Stepwise changes to a minibinder against a Streptomyces glycosyltransferase 2-like protein

The target is a glycosyltransferase 2-like domain-containing protein from Streptomyces, and the sequence used here may cover only one domain of it.

Target sequence: MVMDANETETRGSGTAGPDAAEPDVSIVIGAYEAMPYLIRCLESVEEQTLAADRMEIVAVDDGSTDGTGEYLDSFAARTAIPMRVVHQANSGGPSGPRNVGLGLARGRYVFFLDADDYFGPEALERMVAMGDRAGTDVVLGKIVGVNRGAAKSMWKETVERADLYRSNVKFTLSAQKLFRRALLQRLGMSFDEKLRTGEDALFTMEAYLRGAASPSWRTTPATTSWAGTTAST

The binder is a helical miniprotein of 85 residues.

Starting sequence: VSEELKEEIMEIIVDSFGIILGRVTKDFREGRLTEAELNAYIDRQLARMRQLLVLMNAEDEEDAKRKVEEIKGKTADLLKELAAQ

Here is the predicted structure of the unmutated complex.
């Protein structure tokens, strides 16, 4: 018999009691050795024009030793955003913490935010509004930076750590998108924890294709082109 | 593996897989495929994508090249099959 002990270490600052309204979006942040980048990442979530009570943060510290876990706890204790923090032994990649966060998410939508990236101020409000207006299961938003110069700097660092695959597929198929949670649950989707590269591309491709293909969803195809130009800043 | 092989893998994933899945999705919406047939195409394509992603980190260049060529051939065969419909 396997017991799930990690939930006993969940920490929260918000008012996520039984009577709390369902959030519009769950921001799932898997973090491993994410300092100092995590500071700007979390500040960008606080800076969102979407009201704090319409979002939640689910952060998973994947066995960090550089102060990442401590920063998450400190942030959770002071933020107005409902927030859950999970601490776990290192799983060996981003899939583990993302899958844990997905399992805890309560929002109508889920967004997987890399701990070394950040939102433009209106990103979540615009993406949620588009998902609601269009009735789509996947909304593409460009997450890099708030200004073209700043976005280029942060995204350049990520691209420089990856090869040619990263520059083409990650921009198109990254998991940093708004997903309707009910779709992910119905399909039983998770990130492939055995993949070392491209787990986000595989996840995103599956969500696109099975969401668009399922008659029970009555879904339109994913609407990706307009969101890529309006989500940053 | 080499940058050249990684680039070839990316081209298969981005260009060829997108074309295949766009065609089968259209055929499903237009009633030429059953849901079971559509899901079989999706399952096959996702499995091939996974195989290619594993090869991005392979150490044996010659073995990886051979496996990429096998997948590329299967992808080309599927494109021919879809065009004949």
């Amino acid at each position: 018999m396997v017991m799930d002990a990690n939930e006993t270490e969940t920490r929260g600052s918000g008012t996520a009691g039984p009577d709390a309204a369902e959030p519009d979006v769950s921001i799932v942040i898997g973090a491993y050795e994410a300092m100092p980048y995590l500071i700007r990442c979390l500040e960008s979530v606080e800076e969102q024009t979407l009201a704090a009570d319409r979002m939640e943060i689910v952060a998973v510290d994947d066995g960090s030793t550089d102060g990442t876990g401590e920063y998450l706890d400190s942030f959770a204790a002071r933020t107005a955003i409902p927030m859950r923090v999970v601490h776990q032994a290192n799983s060996g990649g981003p899939s583990g913490p993302r899958n844990v966060g997905l399992g805890l998410a309560r929002g109508r939508y889920v967004f997987f935010l890399d701990a070394d990236d950040y939102f433009g101020p209106e990103a979540l409000e615009r993406m949620v509004a588009m998902g609601d207006r269009a009735g789509t299961d996947v909304v593409l938003g460009k997450i890099v930076g708030v200004n073209r110069g700043a976005a280029k700097s942060m995204w350049k660092e990520t691209v420089e750590r990856a090869d040619l695959y990263r520059s083409n597929v990650k921009f198109t198929l990254s998991a940093q998108k708004l997903f309707r949670r009910a779709l992910l649950q119905r399909l039983g989707m998770s990130f492939d924890e055995k993949l070392r590269t491209g787990e986000d591309a595989l996840f995103t491709m599956e969500a696109y294709l099975r969401g668009a293909a399922s008659p029970s969803w009555r879904t339109t195809p994913a609407t990706t082109s307009w969101a890529g130009t309006t989500a940053s800043t | 593996v080499s940058e050249e092989l990684k680039e070839e893998i990316m081209e298969i994933i981005v260009d060829s897989f997108g074309i295949i899945l766009g065609r089968v999705t259209k055929d499903f919406r237009e009633g030429r495929l059953t849901e079971a047939e559509l899901n079989a195409y999706i399952d096959r394509q996702l499995a091939r994508m996974r195989q290619l992603l594993v090869l991005m980190n392979a150490e044996d260049e010659e073995d990886a090249k051979r496996k990429v060529e096998e997948i590329k051939g299967k992808t080309a065969d599927l494109l021919k099959e879809l065009a004949a419909q």

The site on the target centers on a helix bearing A201, L202, M205, E206, Y208, L209 and R210. A loop from D192 to G198 leads into it, and Y165, V169 and L173 lie alongside. All structures and binding outcomes here are model predictions, and none comes from an experiment. Each step alters the parent sequence, meaning the best design so far. Residues numbered 85 or below are the binder's, and higher numbers are the target's.

The first step makes E35R and V54D in binder helix 2. E35 has no lasting contact with the target, and V54 only grazes L195. Provided both changes are present, the binder's hold on the target is predicted to stay about the same. The pose shifts, R35 rests against P215, and D54 still only grazes L195. These contacts seem too peripheral to matter, and the parent sequence is kept.

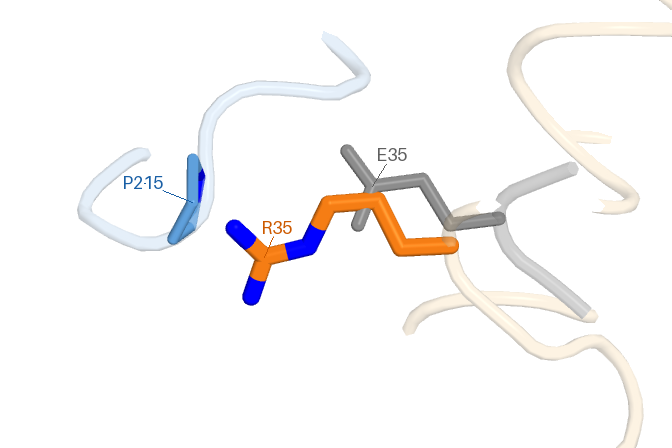
E35R beside target P215, with the old side chain in gray, the new one in orange and target residues in blue. Dashes in these pictures mark polar contacts in a single prediction; the description keeps to bonds found in a majority of the models.

Next comes L53F in helix 2, where the leucine lies against target L195 and G198. Predicted affinity after the change stands above that of the parent sequence. F53 covers T197, G198 and A201, and the pose shifts. Binder I13 now reaches M205 and F17 reaches Y208 and L209, while M49 leaves A201 and L202. Small glycine and alanine residues probably leave room for a flat ring, and the shift draws helix 1 further into the interface. L53F is carried forward.

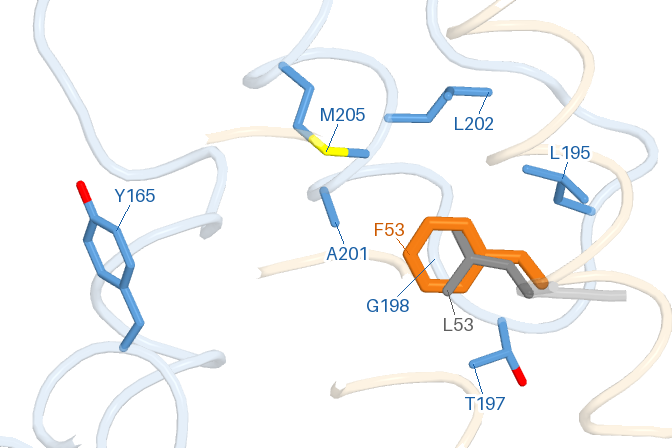
L53F among target L195, T197, G198, A201 and L202.

D43G and L46F follow, both in helix 2. D43 forms a salt bridge with target R210, and L46 sits against E206 and L209. As long as the pair is included, the binder is expected to underperform the parent sequence by a wide margin. G43 loses its hold on the target, and F46 meets L202 and E206 but not L209. The lost bridge, glycine's poor helix propensity or an ill-fitting ring could each be responsible. Both changes are dropped.

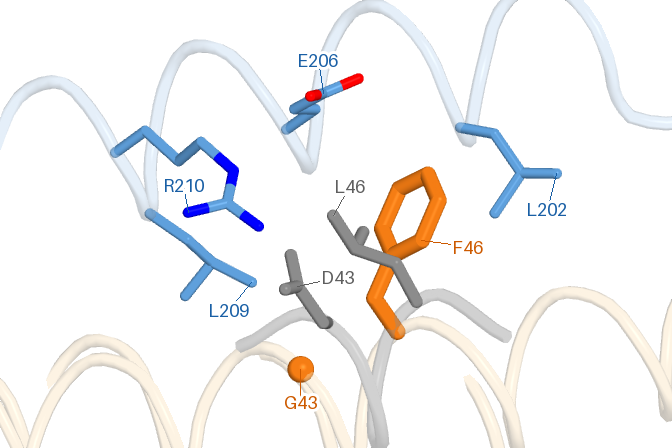
L46F and D43G near target L202, E206, L209 and R210.

The next step combines F17V with D43E. F17, in helix 1, touches target L173, M205, Y208 and L209, while D43 pairs with R210. With these in place, the binder appears in the model to bind less well than the parent sequence. V17 keeps only M205, and E43 merely brushes R210. Binder F28 also loses A213, and N39 loses its hydrogen bond to R210. The cost may come from these losses together, and cannot be assigned to either change. Neither is kept.

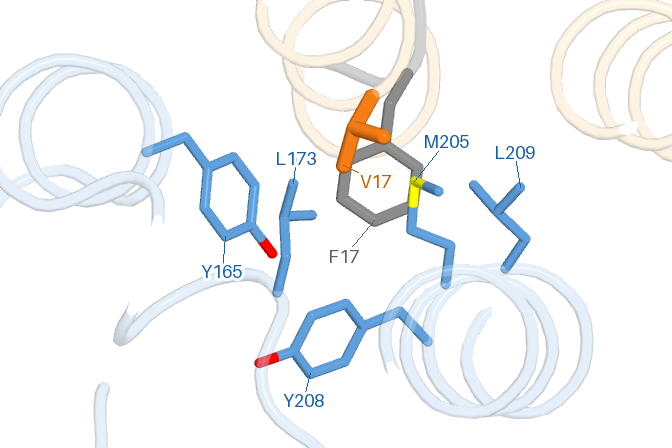
F17V with target L173, M205, Y208 and L209.

V14N replaces a helix 1 valine that rests on target V169. With the asparagine present, the predicted hold on the target is essentially unchanged. N14 makes no persistent contact, which suggests that this small hydrophobic touch contributes little. The parent sequence stays.

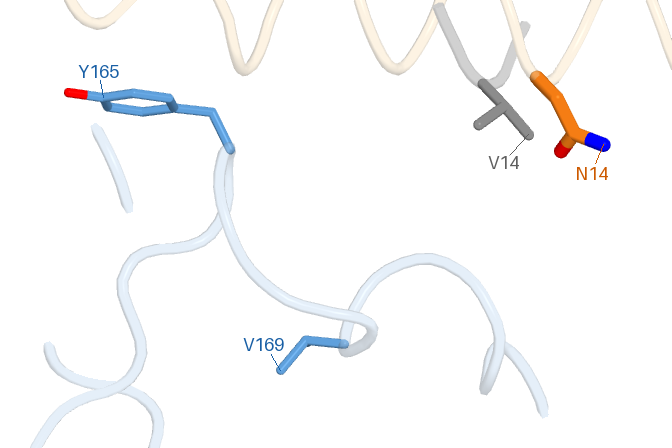
V14N near target Y165 and V169.

F17M and L46R come together. F17 spans target L173, M205, Y208 and L209, and L46 contacts E206 and L209. Computed affinity after these changes stands far below that of the parent sequence. M17 retains its neighbors except L209, while R46 leans on M205 and forms a salt bridge with E206. Both positions thus give up L209, and a charge at 46 may suit this largely nonpolar surface poorly even when it finds a partner. The pair is discarded.

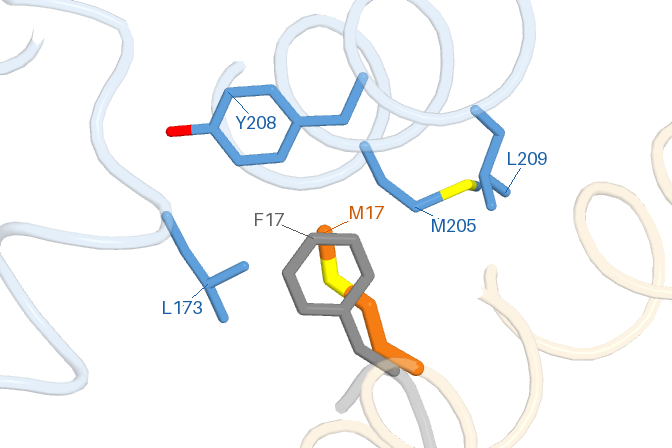
F17M with target L173, M205, Y208 and L209.

F53Q exchanges the ring lying over target T197, G198 and A201 for an amide. As long as it is included, the binder is predicted to fall far short of the parent sequence. Q53 touches L195 and G198, and the pose shifts. M49 regains A201 and L202, but I13 loses M205 and F17 loses M205 and Y208. This largely undoes the rearrangement seen with L53F, suggesting that the ring helps set how both helices sit. F53 stays.

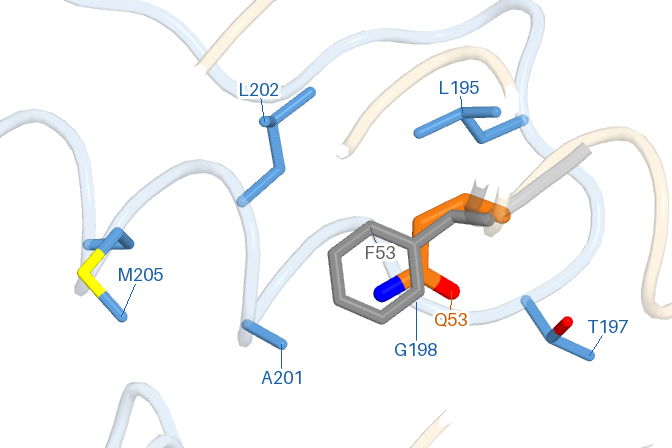
F53Q among target L195, T197, G198, A201 and L202.

The following step makes L46P and M49Y in helix 2, where L46 touches target E206 and L209 and M49 touches M205. With both in place, the modelled binder appears much weaker than the parent sequence. It adopts a different pose, with P46 out of steady contact and Y49 against M205 and L209. Proline lacks the backbone NH that a helix needs and is a likely culprit, though the bulkier tyrosine may contribute. Neither is retained.

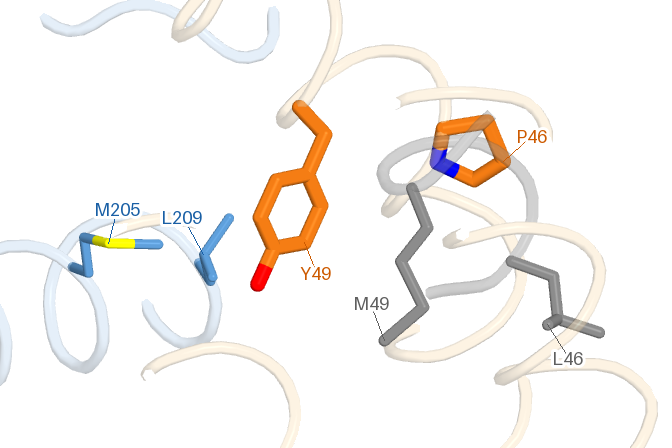
L46P and M49Y near target M205 and L209, with the old binder superposed on the new pose.

R50P and M56T are next. R50, in helix 2, forms a salt bridge with target D192 and lies along L195 and L202, while M56 only skims T197. Provided these changes are present, the binder's hold is predicted to loosen drastically. The model cannot place the binder reliably, so no new contacts can be read. Proline plausibly disrupts the helix as well as removing the bridge, although M56T is not tested separately. The parent sequence stands.

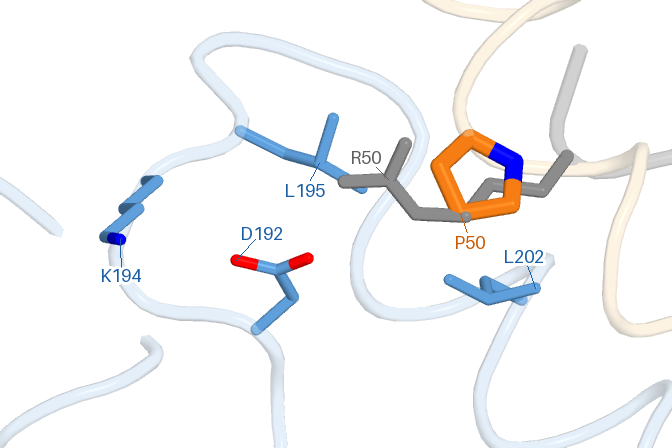
R50P near target D192, K194, L195 and L202.

F28R is paired with K74E. F28, in helix 1, rests on target A213, and K74, in helix 3, has no regular target contact. Predicted affinity after the pair stands above that of the parent sequence. R28 hydrogen-bonds to the backbone of L209, and E74 remains uninvolved. Binder I20 and V24 close onto L209, while I13 leaves M205 and L38 leaves A213. Backbone carbonyls near the end of a helix often lack partners, so a donor may suit this spot, though the share of K74E is unknown. Both changes are carried forward.

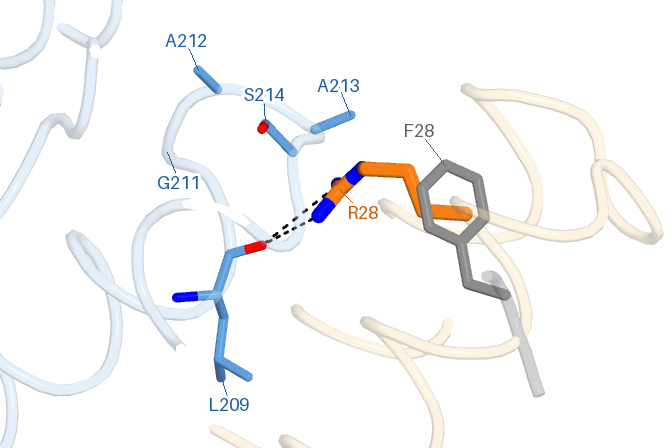
F28R beside target L209, G211, A212, A213 and S214.

I42E and V54E add glutamates to helix 2. I42 nestles against target L209 and R210, and V54 grazes L195. As long as both are included, the binder is expected to underperform the parent sequence. E42 forms a salt bridge with R210 but leaves L209, and E54 still only grazes L195. I20 also loses L209, and N39 its hydrogen bond to R210. Since an acid at 54 passed without net cost in the first step, reduced cover of L209 is the likelier explanation. Both are dropped.

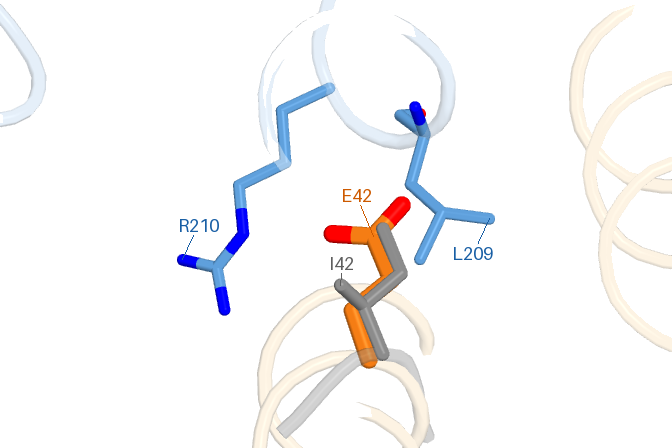
I42E with target L209 and R210.

N57A shortens a helix 2 residue that touches target R196 and hydrogen-bonds to T197. With alanine in place, the binder appears in the prediction to match the parent sequence. A57 still touches R196 but loses the hydrogen bond, which at this edge of the site may be worth little more than one to water. The change is not adopted.

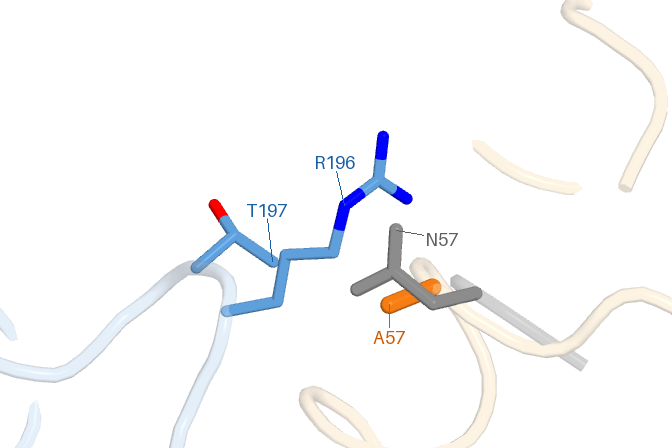
N57A beside target R196 and T197.

F17D and R28K both alter helix 1. F17 contacts target L173, M205, Y208 and L209, and R28 bonds to the L209 backbone. Provided both are present, the binder's grip is predicted to hold about steady. D17 keeps only M205, K28 hydrogen-bonds to the backbone of Y208, L209 and G211, and M49 regains A201 and L202. These gains may offset the missing ring, or F17 may matter less than its contacts suggest. The parent sequence is unchanged.

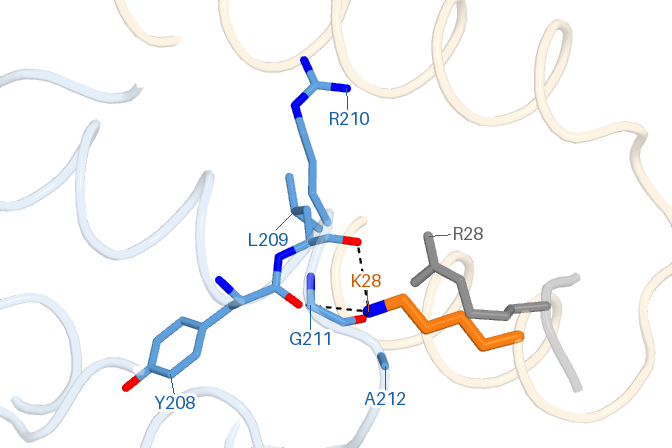
R28K near target Y208, L209 and G211, with the old binder superposed on the new pose.

R23E reverses the charge of a helix 1 residue with no sustained target contact. Computed affinity afterward stands level with that of the parent sequence. E23 does not engage the target either, so the charge probably matters little here. R23 stays.

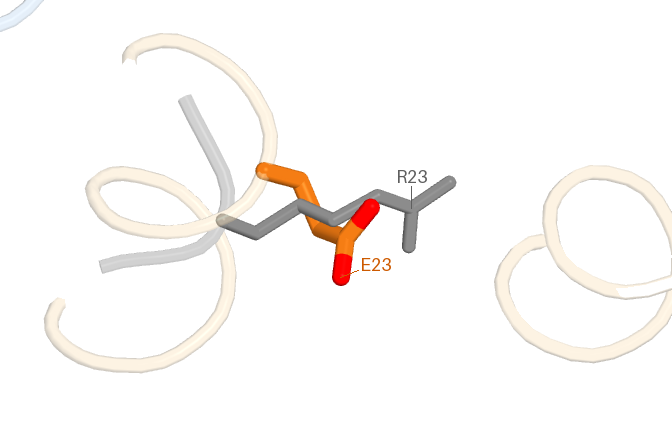
R23E, with no target residue near enough to be drawn.

L46E alone replaces the leucine that now lies against target M205, E206 and L209. As long as it is included, the binder is predicted to trail the parent sequence by far. E46 forms a salt bridge with R210, but it presses against the like-charged E206 and loses M205 and L209. Repulsion and lost hydrophobic contact probably outweigh the bridge. This isolated change supports a role for position 46 in the earlier paired losses, and L46 is kept.

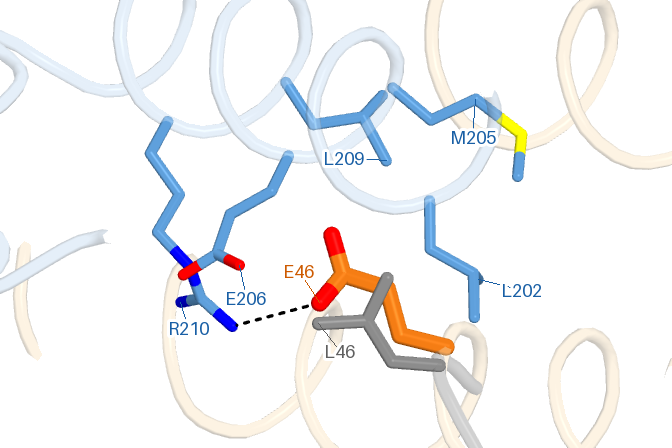
L46E among target L202, M205, E206, L209 and R210.

I20S changes a helix 1 isoleucine that touches target L209. With serine in place, the modelled binder appears to bind as well as the parent sequence. S20 hardly reaches L209, but the other binder residues around that leucine presumably cover it well enough. The parent sequence is retained.

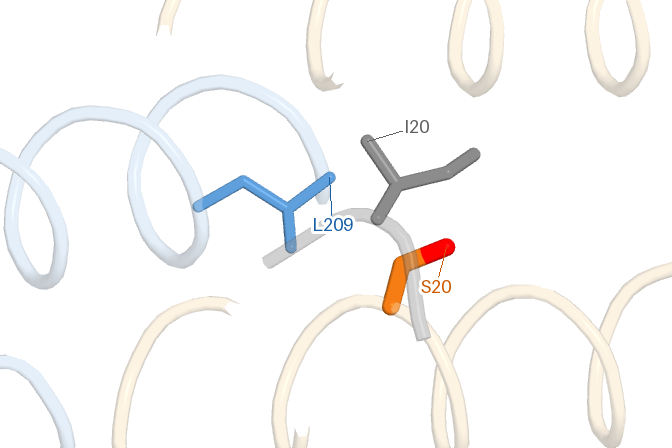
I20S beside target L209.

V14I comes with D43E. V14 rests on target V169, and D43 pairs with R210. Provided both are present, the predicted hold on the target stays much the same. I14 touches F171 instead, and E43 keeps the salt bridge despite approaching the like-charged E206. Glutamate therefore seems tolerable at 43 in this setting, where it does reach R210. Neither change is adopted.

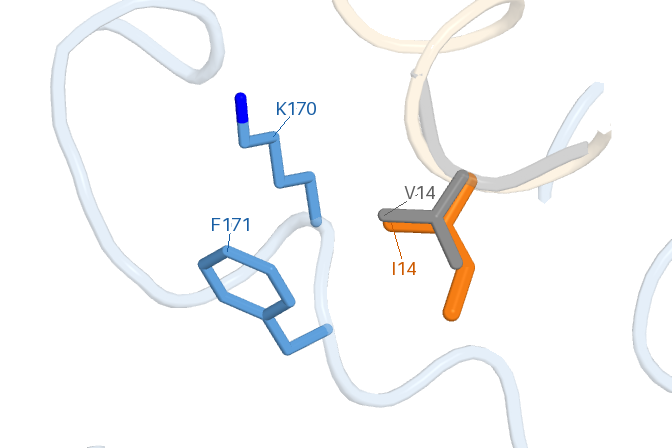
V14I near target K170 and F171, with the old binder superposed on the new pose.

E11K and R28N are made in helix 1, where E11 touches target Y165 and R28 bonds to the L209 backbone. Predicted affinity after both stands level with that of the parent sequence. K11 loses steady contact, while N28 touches A213 and hydrogen-bonds to the backbone of A212 and S214. V24 moves from L209 to A212 and A213, I13 regains M205, L46 loses M205, and F53 loses L202. The exchanges seem to balance, with position 28 again finding backbone partners. The parent sequence stays.

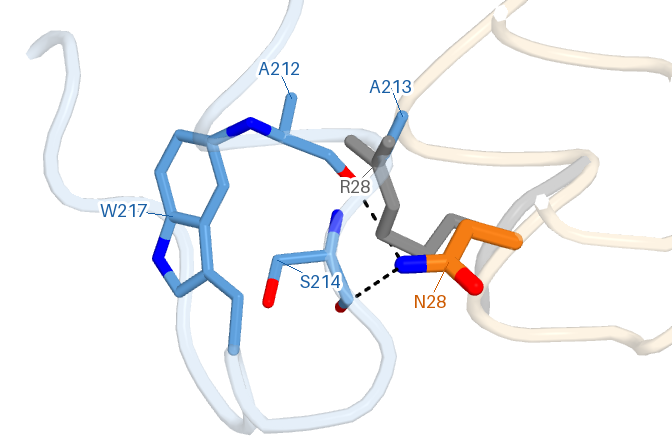
R28N near target A212, A213, S214 and W217, with the old binder superposed on the new pose.

The best design overall carries F28R, L53F and K74E. It is predicted to bind far better than the starting design, and its interface is modelled with confidence.

Final sequence: VSEELKEEIMEIIVDSFGIILGRVTKDRREGRLTEAELNAYIDRQLARMRQLFVLMNAEDEEDAKRKVEEIKGETADLLKELAAQ

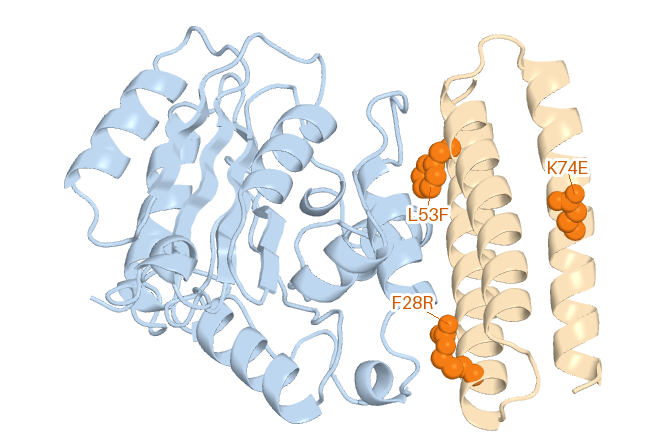
The final complex, with the target in pale blue, the binder in pale orange and the side chains that differ from the start as orange spheres.

For this target, the predictions favor nonpolar contact along M205 and L209, with polar anchors around it. The clearest preferences are an aromatic ring at binder position 53, over target T197, G198 and A201, and leucine at 46. Evidence from paired changes also favors a hydrophobic residue at 42, an acid at 43 that reaches R210, arginine at 50 facing D192, and a hydrogen-bond donor at 28 for the backbone from Y208 to S214. F17 makes broad contact but can be replaced in at least one combination, and positions 14, 20, 23 and 57 each tolerate the change tried alone. The predictions argue against glutamine at 53, proline in the contacting part of helix 2, and trading hydrophobic contact at 42 or 46 for a charge, even one that forms a salt bridge.